The binder, an antibody Fv, covers a short, largely nonpolar helix and the neighboring loops and strand of an ADF-H domain-containing protein from Euphyllophyta. All structures here are predictions, and every statement about binding is inferred from them without any measurement.

Target sequence, possibly one domain of the protein: MANSASGMAVEDECKLKFLELKAKRNYRFIVFRIEGQQVVVDKLGCPDESYEDFTSSLPSDECRYAVFDFDFITTENCQKSKIFFIAWSPDTSIVRMKMVYASSKRQIQKGIGWNPSRTPSNRPQRNEL

Starting Fv: VH: QVQLQESGPGLVAPSQSLSITCTVSGFSLTSYDINWVRQPPGKGLEWLGMILFTGETLYNSALKSRLSISKDNSKSQVFLKMNSLHTDDTARYYCARDRRGPMDYWGQGTTVTVSS VL: DIVLTQSPASLSASVGETVTITCRASGNIYSYLAWYQQKQGKSPQLLVYYASNLKDGVPSRFSGSGSGTQYSLKINSLQPDDFGSYYCQHYQSLDTFGGGTKLEIK

The two are predicted to dock like this:
Amino acid sequence: MANSASGMAVEDECKLKFLELKAKRNYRFIVFRIEGQQVVVDKLGCPDESYEDFTSSLPSDECRYAVFDFDFITTENCQKSKIFFIAWSPDTSIVRMKMVYASSKRQIQKGIGWNPSRTPSNRPQRNEL
Amino acid sequence: QVQLQESGPGLVAPSQSLSITCTVSGFSLTSYDINWVRQPPGKGLEWLGMILFTGETLYNSALKSRLSISKDNSKSQVFLKMNSLHTDDTARYYCARDRRGPMDYWGQGTTVTVSS
Amino acid sequence: DIVLTQSPASLSASVGETVTITCRASGNIYSYLAWYQQKQGKSPQLLVYYASNLKDGVPSRFSGSGSGTQYSLKINSLQPDDFGSYYCQHYQSLDTFGGGTKLEIK
């Protein structure tokens, strides 16, 4: 995967941890941040952490990216999970950083090998910027 | 160790274009943003615009149509171009570094006089 | 665009006095405010960032305060080297400077 026109790189650990999450389910979530010209892992969530634990771990005035492994039960009563990509962009963050995170979103998605699964029609996603 | 130095034409005729180069050392343009600020004689500071570490640009709304900022990361150079000059554009022009915050290091500035 | 209004525009004071300069924003800037000093014929120099943090090497007689839309720079026990111009600047969105305050010897 090639980096985008913005020149933003993705540190190899980001992809490695995402592959671990997909294959081993050993993280509930992964938080990423931009450091200089690259995206790096910021935090790893334990499998027993909740969505509220995840949202509480996000800074109130800084942008982040994340992936979150959401567990649910299908209408056929089967345990399933779906991984969501989240762009965290609080109103109180500096506008130029919101711009950088918005323009670099595709690079992190490509860099970790994000392949969007079909989102269930009855479940809302985190607001995208 | 951190240094910024502006280099410009000194004297420019009205209606022409201004080109100023900011040469930096002691840090990478891929890690820091660069601002352009001017100061007319005897007057205050006016922010012109900036180029982010990513290469994205932001401009002062009032001047946006006349400004262009670009950079060459490998040469550690940032470029300011301003078109359609008039005498009100006479000022000392500064470049200044920041990292998602205030401007922590400034060049010494270069004076540009717009006169026929 | 957020407008910064600095006051006073000029101020006369004696060595040893304490002065306060204010900066008001037309909208909330969440403490993303800096103060700069510019001595005659020199480049501006950063004094304070994030409203109250002193840049390394700035004397402790300088202090910044404020939040929301109102901010202040206080200079205790003025020294001869403190005379010059002072500017506030926000970096919440597009960067904008206040109009400046000229601090002159009385």

Numbering is sequential along each chain. The target helix includes V95 through S104, with T92, S93 and I94 in the loop before it and E35, G36 and Q37 nearby. Each mutant is compared with the parent sequence, meaning the best design so far.

## Heavy-chain T54Y

Heavy-chain T54 in CDR-H2 rests against target V100 and is replaced with tyrosine. Predicted affinity is much lower, and the mutant has no reliable binding pose. A large ring may not fit where threonine meets the helix.

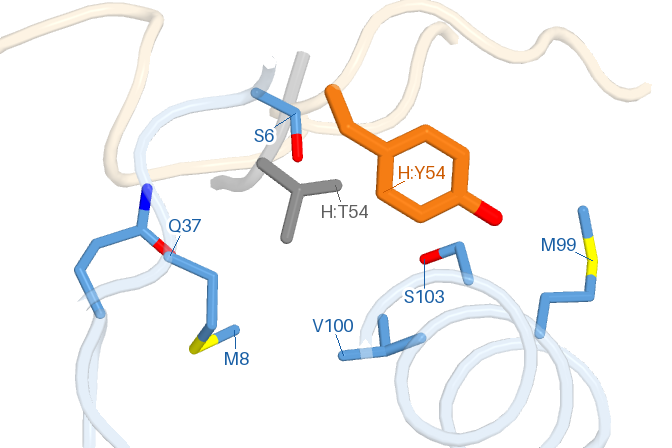
Heavy-chain T54Y near target V100 and S103, with the old side chain gray, the new one orange and target residues blue. Throughout, dashed lines are the polar contacts of just the one model drawn; only those that persist from model to model count as bonds in the text.

## Light-chain Y32F

Light-chain Y32 in CDR-L1 hydrogen-bonds to the backbone of target T92 and lies against I94. Y32F removes its hydroxyl and is predicted to weaken binding sharply. The complex cannot be modelled with confidence. A wholly nonpolar ring may be a poor match for this loop's polar backbone.

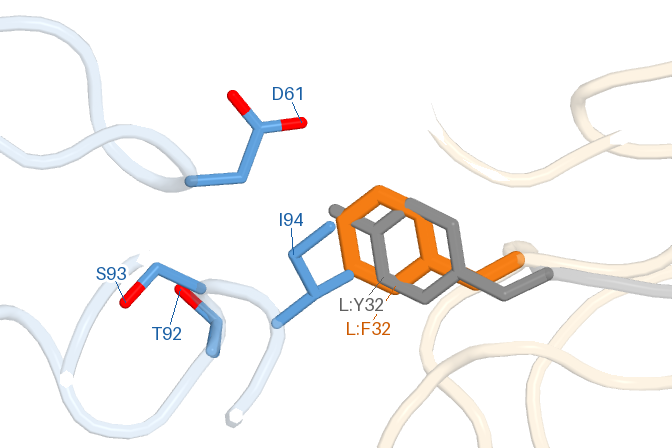
Light-chain Y32F beside target T92, S93 and I94.

## Heavy-chain T30N, D33R and L58I

Heavy-chain T30 touches target Q37, D33 grazes R96, and L58 contacts M99. With all three replaced, the mutant scores far below the parent sequence. Its placement on the target is uncertain. An arginine near target R96 could be repelled, but no replacement can be singled out.

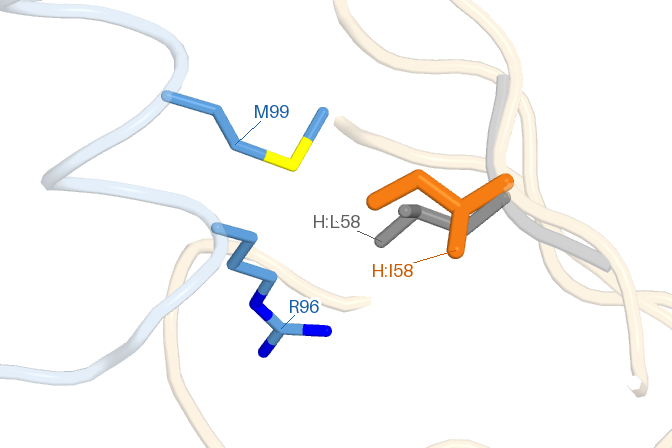
Heavy-chain L58I, overlaid on the parent pose, with target R96 and M99.

## Heavy-chain F53L

The ring of heavy-chain F53 in CDR-H2 lies among target M8, I34, G36, Q37 and V100. Replacing it with leucine is predicted to impair binding severely, and no dependable pose emerges. Leucine's shape may suit this patch poorly.

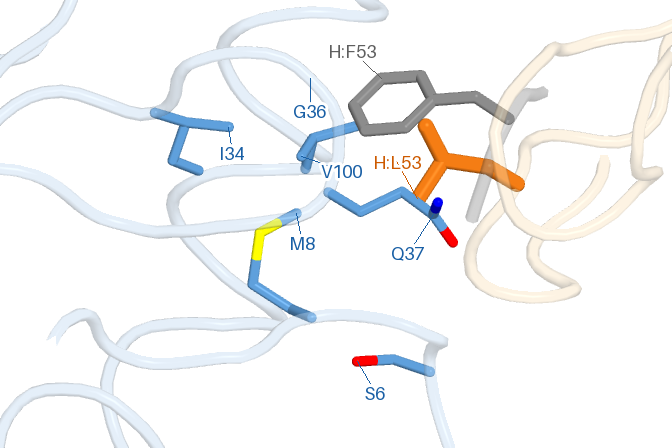
Heavy-chain F53L among target M8, I34, G36, Q37 and V100.

## Light-chain Y32H

Histidine replaces light-chain Y32, the residue that bonds to the target T92 backbone and touches I94. Predicted affinity is higher, and Y32H enters the parent sequence.

H32 sits against target S93 and I94, while light-chain Y50 gains a hydrogen bond to target D61. The tyrosine's bond to T92 is therefore dispensable. Given the phenylalanine result, a ring with some polarity seems to be what suits this loop.

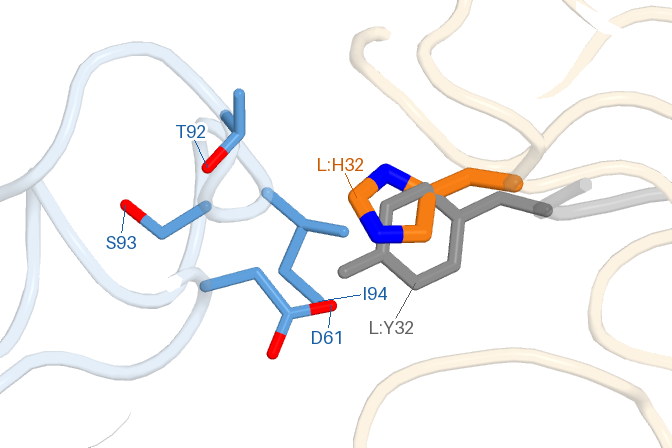
Light-chain Y32H with target D61, T92, S93 and I94.

## Heavy-chain F53L with light-chain H32

Heavy-chain F53L is now made in the updated parent sequence, where F53 contacts target I34, G36, Q37 and V100. This mutant scores far below its parent.

Leucine leaves V100 and only brushes M8, G36 and Q37. Heavy-chain E56 gains a hydrogen bond to target S103, but the salt bridges from heavy-chain D33 to target R96 and heavy-chain R99 to target E35 disappear, as does the contact of heavy-chain R100 with target M97. A poor fit at this position appears to unsettle the neighboring loops.

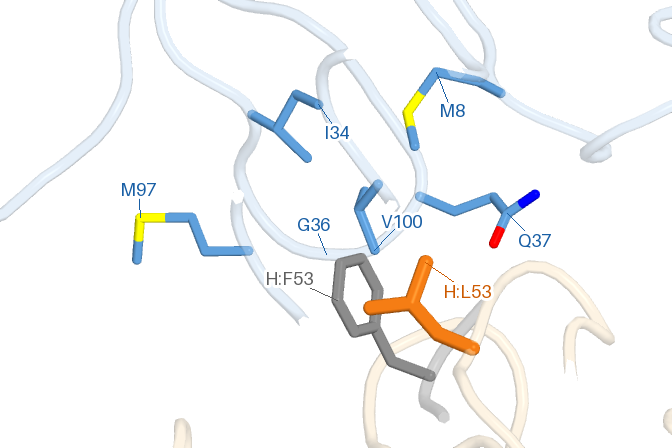
Heavy-chain F53L near target I34, G36, Q37 and V100.

## Heavy-chain D33F

In the parent sequence, heavy-chain D33 of CDR-H1 forms a salt bridge with target R96. The replacement D33F is predicted to strengthen binding and is carried forward.

The ring lies against target R96, M97 and V100. Heavy-chain L52 now reaches target M99, heavy-chain E56 bonds to S103, and light-chain Q92 bonds to the T92 backbone. Heavy-chain F53 gives up target Q37, and light-chain H32 gives up S93. Covering the helix's nonpolar face probably outweighs the lost charge pair, especially as R96 has other acidic partners.

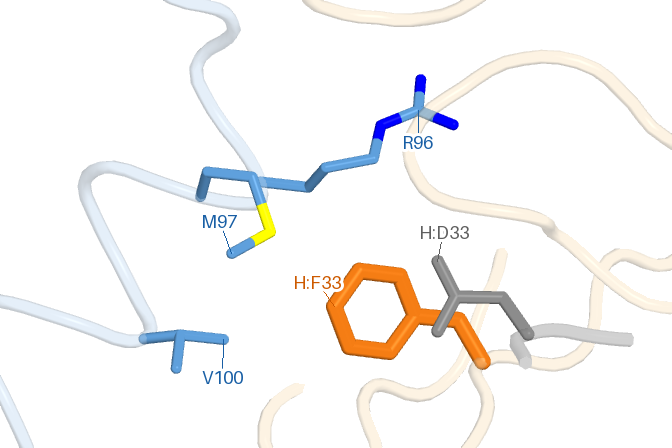
Heavy-chain D33F against target R96, M97 and V100.

## Heavy-chain T30E and D98N, light-chain Y30F

Heavy-chain T30 hydrogen-bonds to target Q37, heavy-chain D98 forms a salt bridge with R96, and light-chain Y30 touches T92. Replacing them together gives a much lower predicted affinity.

E30 still touches Q37 but without the hydrogen bond, N98 hardly reaches R96, and F30 stays on T92. Heavy-chain R99 and R100 gain backbone hydrogen bonds to target R96, while light-chain Q92 loses its bond to target T92. The missing salt bridge is a plausible cause, though this mutant does not isolate it.

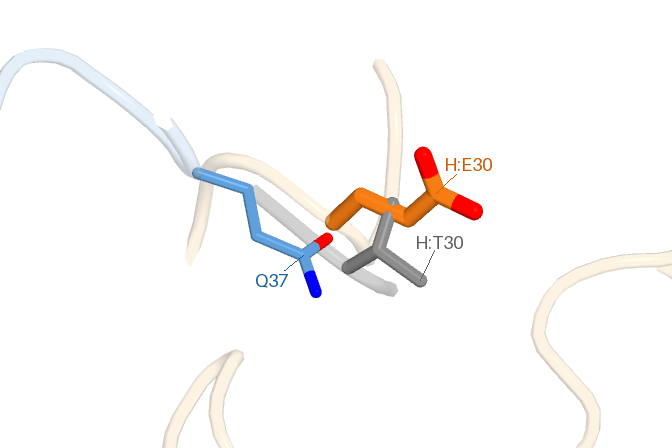
Heavy-chain T30E next to target Q37.

## Light-chain D95F

Light-chain D95 in CDR-L3 makes another salt bridge with target R96. Phenylalanine here is predicted to weaken binding greatly.

The ring does contact R96, but heavy-chain R100 and light-chain Q92 lose their hydrogen bonds to the backbone of target I34 and T92, respectively. Besides removing the charge, the bulky side chain may crowd R96 and shift the surrounding loops.

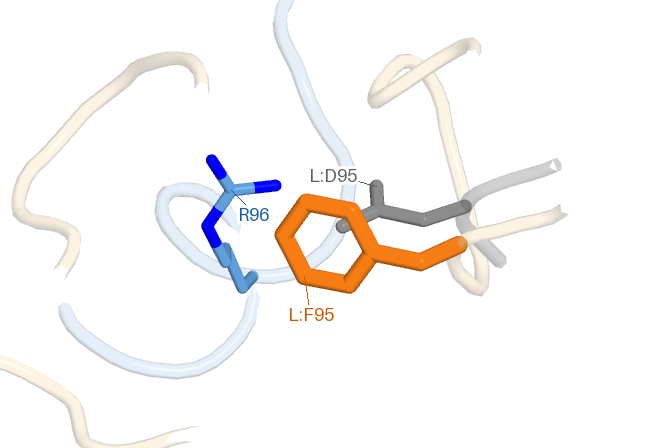
Light-chain D95F beside target R96.

## Heavy-chain F53I and T57L, light-chain D95G

Heavy-chain F53 contacts target M8, G36 and V100, heavy-chain T57 skims M99, and light-chain D95 pairs with R96. The triple mutant scores above the parent sequence, and all three replacements are kept.

I53 retains only V100, L57 remains marginal at M99, and G95 has little contact with R96. Heavy-chain L52 gains target V100, while heavy-chain R100 loses its contacts with target I34 and M97. These changes do not clearly explain the gain, and no single replacement can be credited.

In this setting the light-chain D95 salt bridge is expendable, which points to bulk as the trouble with D95F. Isoleucine also holds on to V100 where leucine did not, perhaps because it branches closer to the backbone.

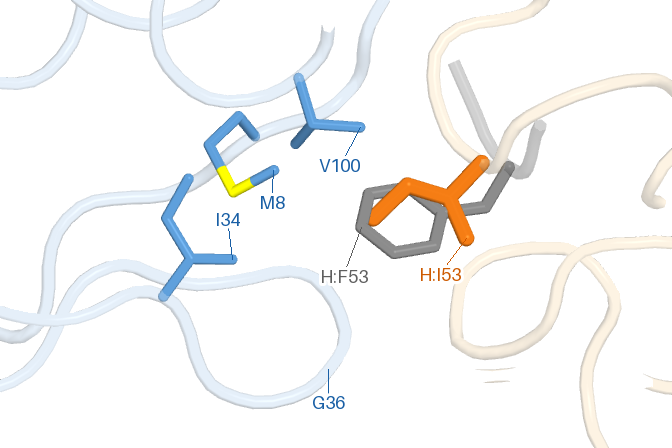
Heavy-chain F53I with target M8, I34, G36 and V100.

## Heavy-chain G55S

Heavy-chain G55 in CDR-H2 has no lasting contact with the target. With serine in its place, predicted affinity is essentially unchanged, so the parent sequence stays. Serine makes no consistent contact either, which probably explains why it matters so little.

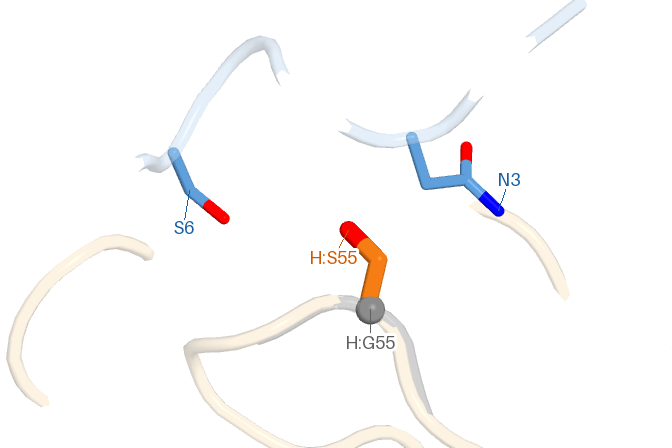
Heavy-chain G55S with target N3 and S6.

## Heavy-chain D98V

Valine replaces heavy-chain D98, the CDR-H3 residue that forms a salt bridge with target R96. The change is predicted to impair binding drastically and leaves no trustworthy pose. With heavy-chain D33 and light-chain D95 already replaced, it removes the arginine's remaining acidic partner, and burying an unpaired charge is likely to be costly.

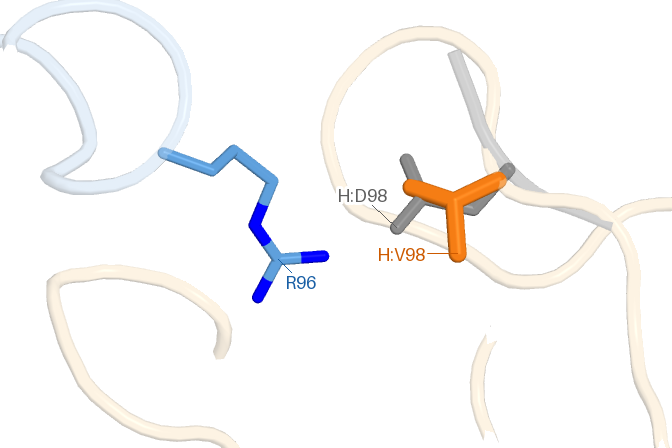
Heavy-chain D98V, overlaid on the parent pose, with target R96.

## Heavy-chain T54N

Heavy-chain T54, now touching target S6 and V100, is changed to asparagine. The mutant scores below the parent sequence.

N54 trades those contacts for a hydrogen bond to target S103, and light-chain H32 gains one to target D61. The added polar bonds apparently do not repay the lost packing. Together with T54Y, this suggests a preference for a compact side chain with a nonpolar face toward V100.

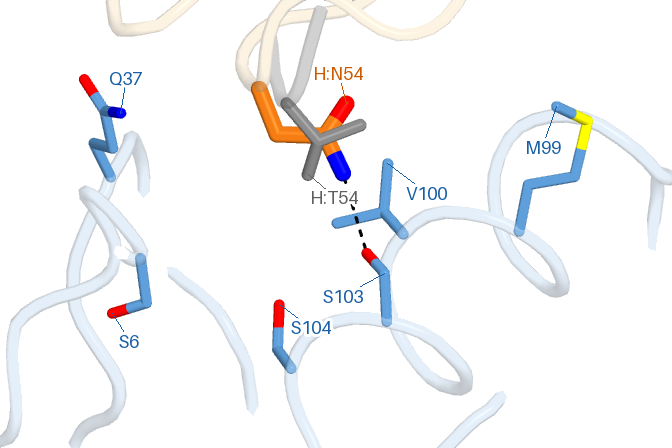
Heavy-chain T54N near target S6, V100 and S103.

## Heavy-chain R99D

Heavy-chain R99 in CDR-H3 forms a salt bridge with target E35, and R99D reverses its charge. The mutant scores about level with the parent sequence, which is retained.

D99 has no stable contact with the target, and heavy-chain R100 gains one with target M97. The salt bridge seems to add little, perhaps because the neighboring R100 can also pair with E35.

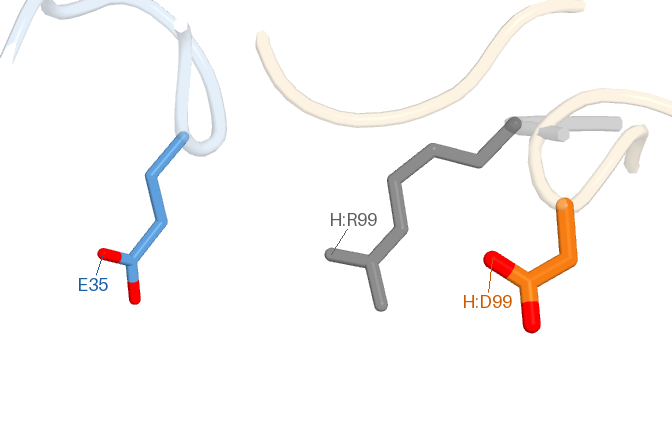
Heavy-chain R99D with target E35.

## What the target favors

The best design carries heavy-chain D33F, F53I and T57L with light-chain Y32H and D95G. Its predicted affinity is far higher than that of the starting Fv, and its interface is modelled with confidence.

Final Fv: VH: QVQLQESGPGLVAPSQSLSITCTVSGFSLTSYFINWVRQPPGKGLEWLGMILITGELLYNSALKSRLSISKDNSKSQVFLKMNSLHTDDTARYYCARDRRGPMDYWGQGTTVTVSS VL: DIVLTQSPASLSASVGETVTITCRASGNIYSHLAWYQQKQGKSPQLLVYYASNLKDGVPSRFSGSGSGTQYSLKINSLQPDDFGSYYCQHYQSLGTFGGGTKLEIK

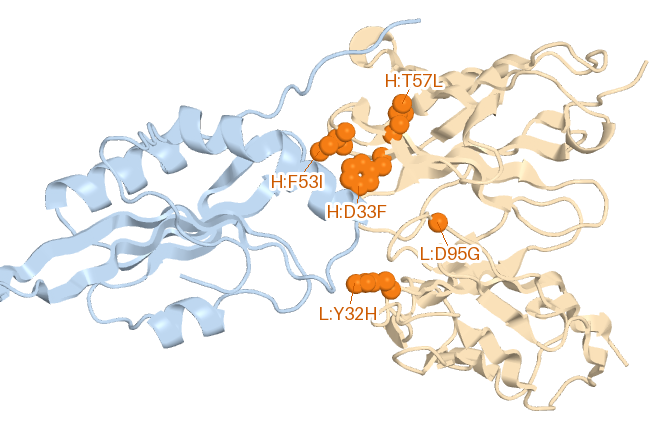
The final complex, with the target pale blue, the binder pale orange and side chains that differ from the start as orange spheres.

The predictions favor an interface centered on target R96, with an acidic partner at heavy-chain D98 and backbone hydrogen bonds from heavy-chain G101 and light-chain L94. Around it, target M97, M99 and V100 are best covered by nonpolar side chains: an aromatic ring at heavy-chain 33, leucines at 52 and 58, phenylalanine or, with its accompanying replacements, isoleucine at 53, and a compact threonine at 54. On the target loop from T92 to I94, the favored arrangement is a small polar ring at light-chain 32, with light-chain Q92 bonding to the backbone. Heavy-chain 55 and 99 tolerate the replacements tried.

The predictions argue against removing the charge at heavy-chain 98, placing leucine at heavy-chain 53 or tyrosine or asparagine at 54, and using phenylalanine at light-chain 32 or 95.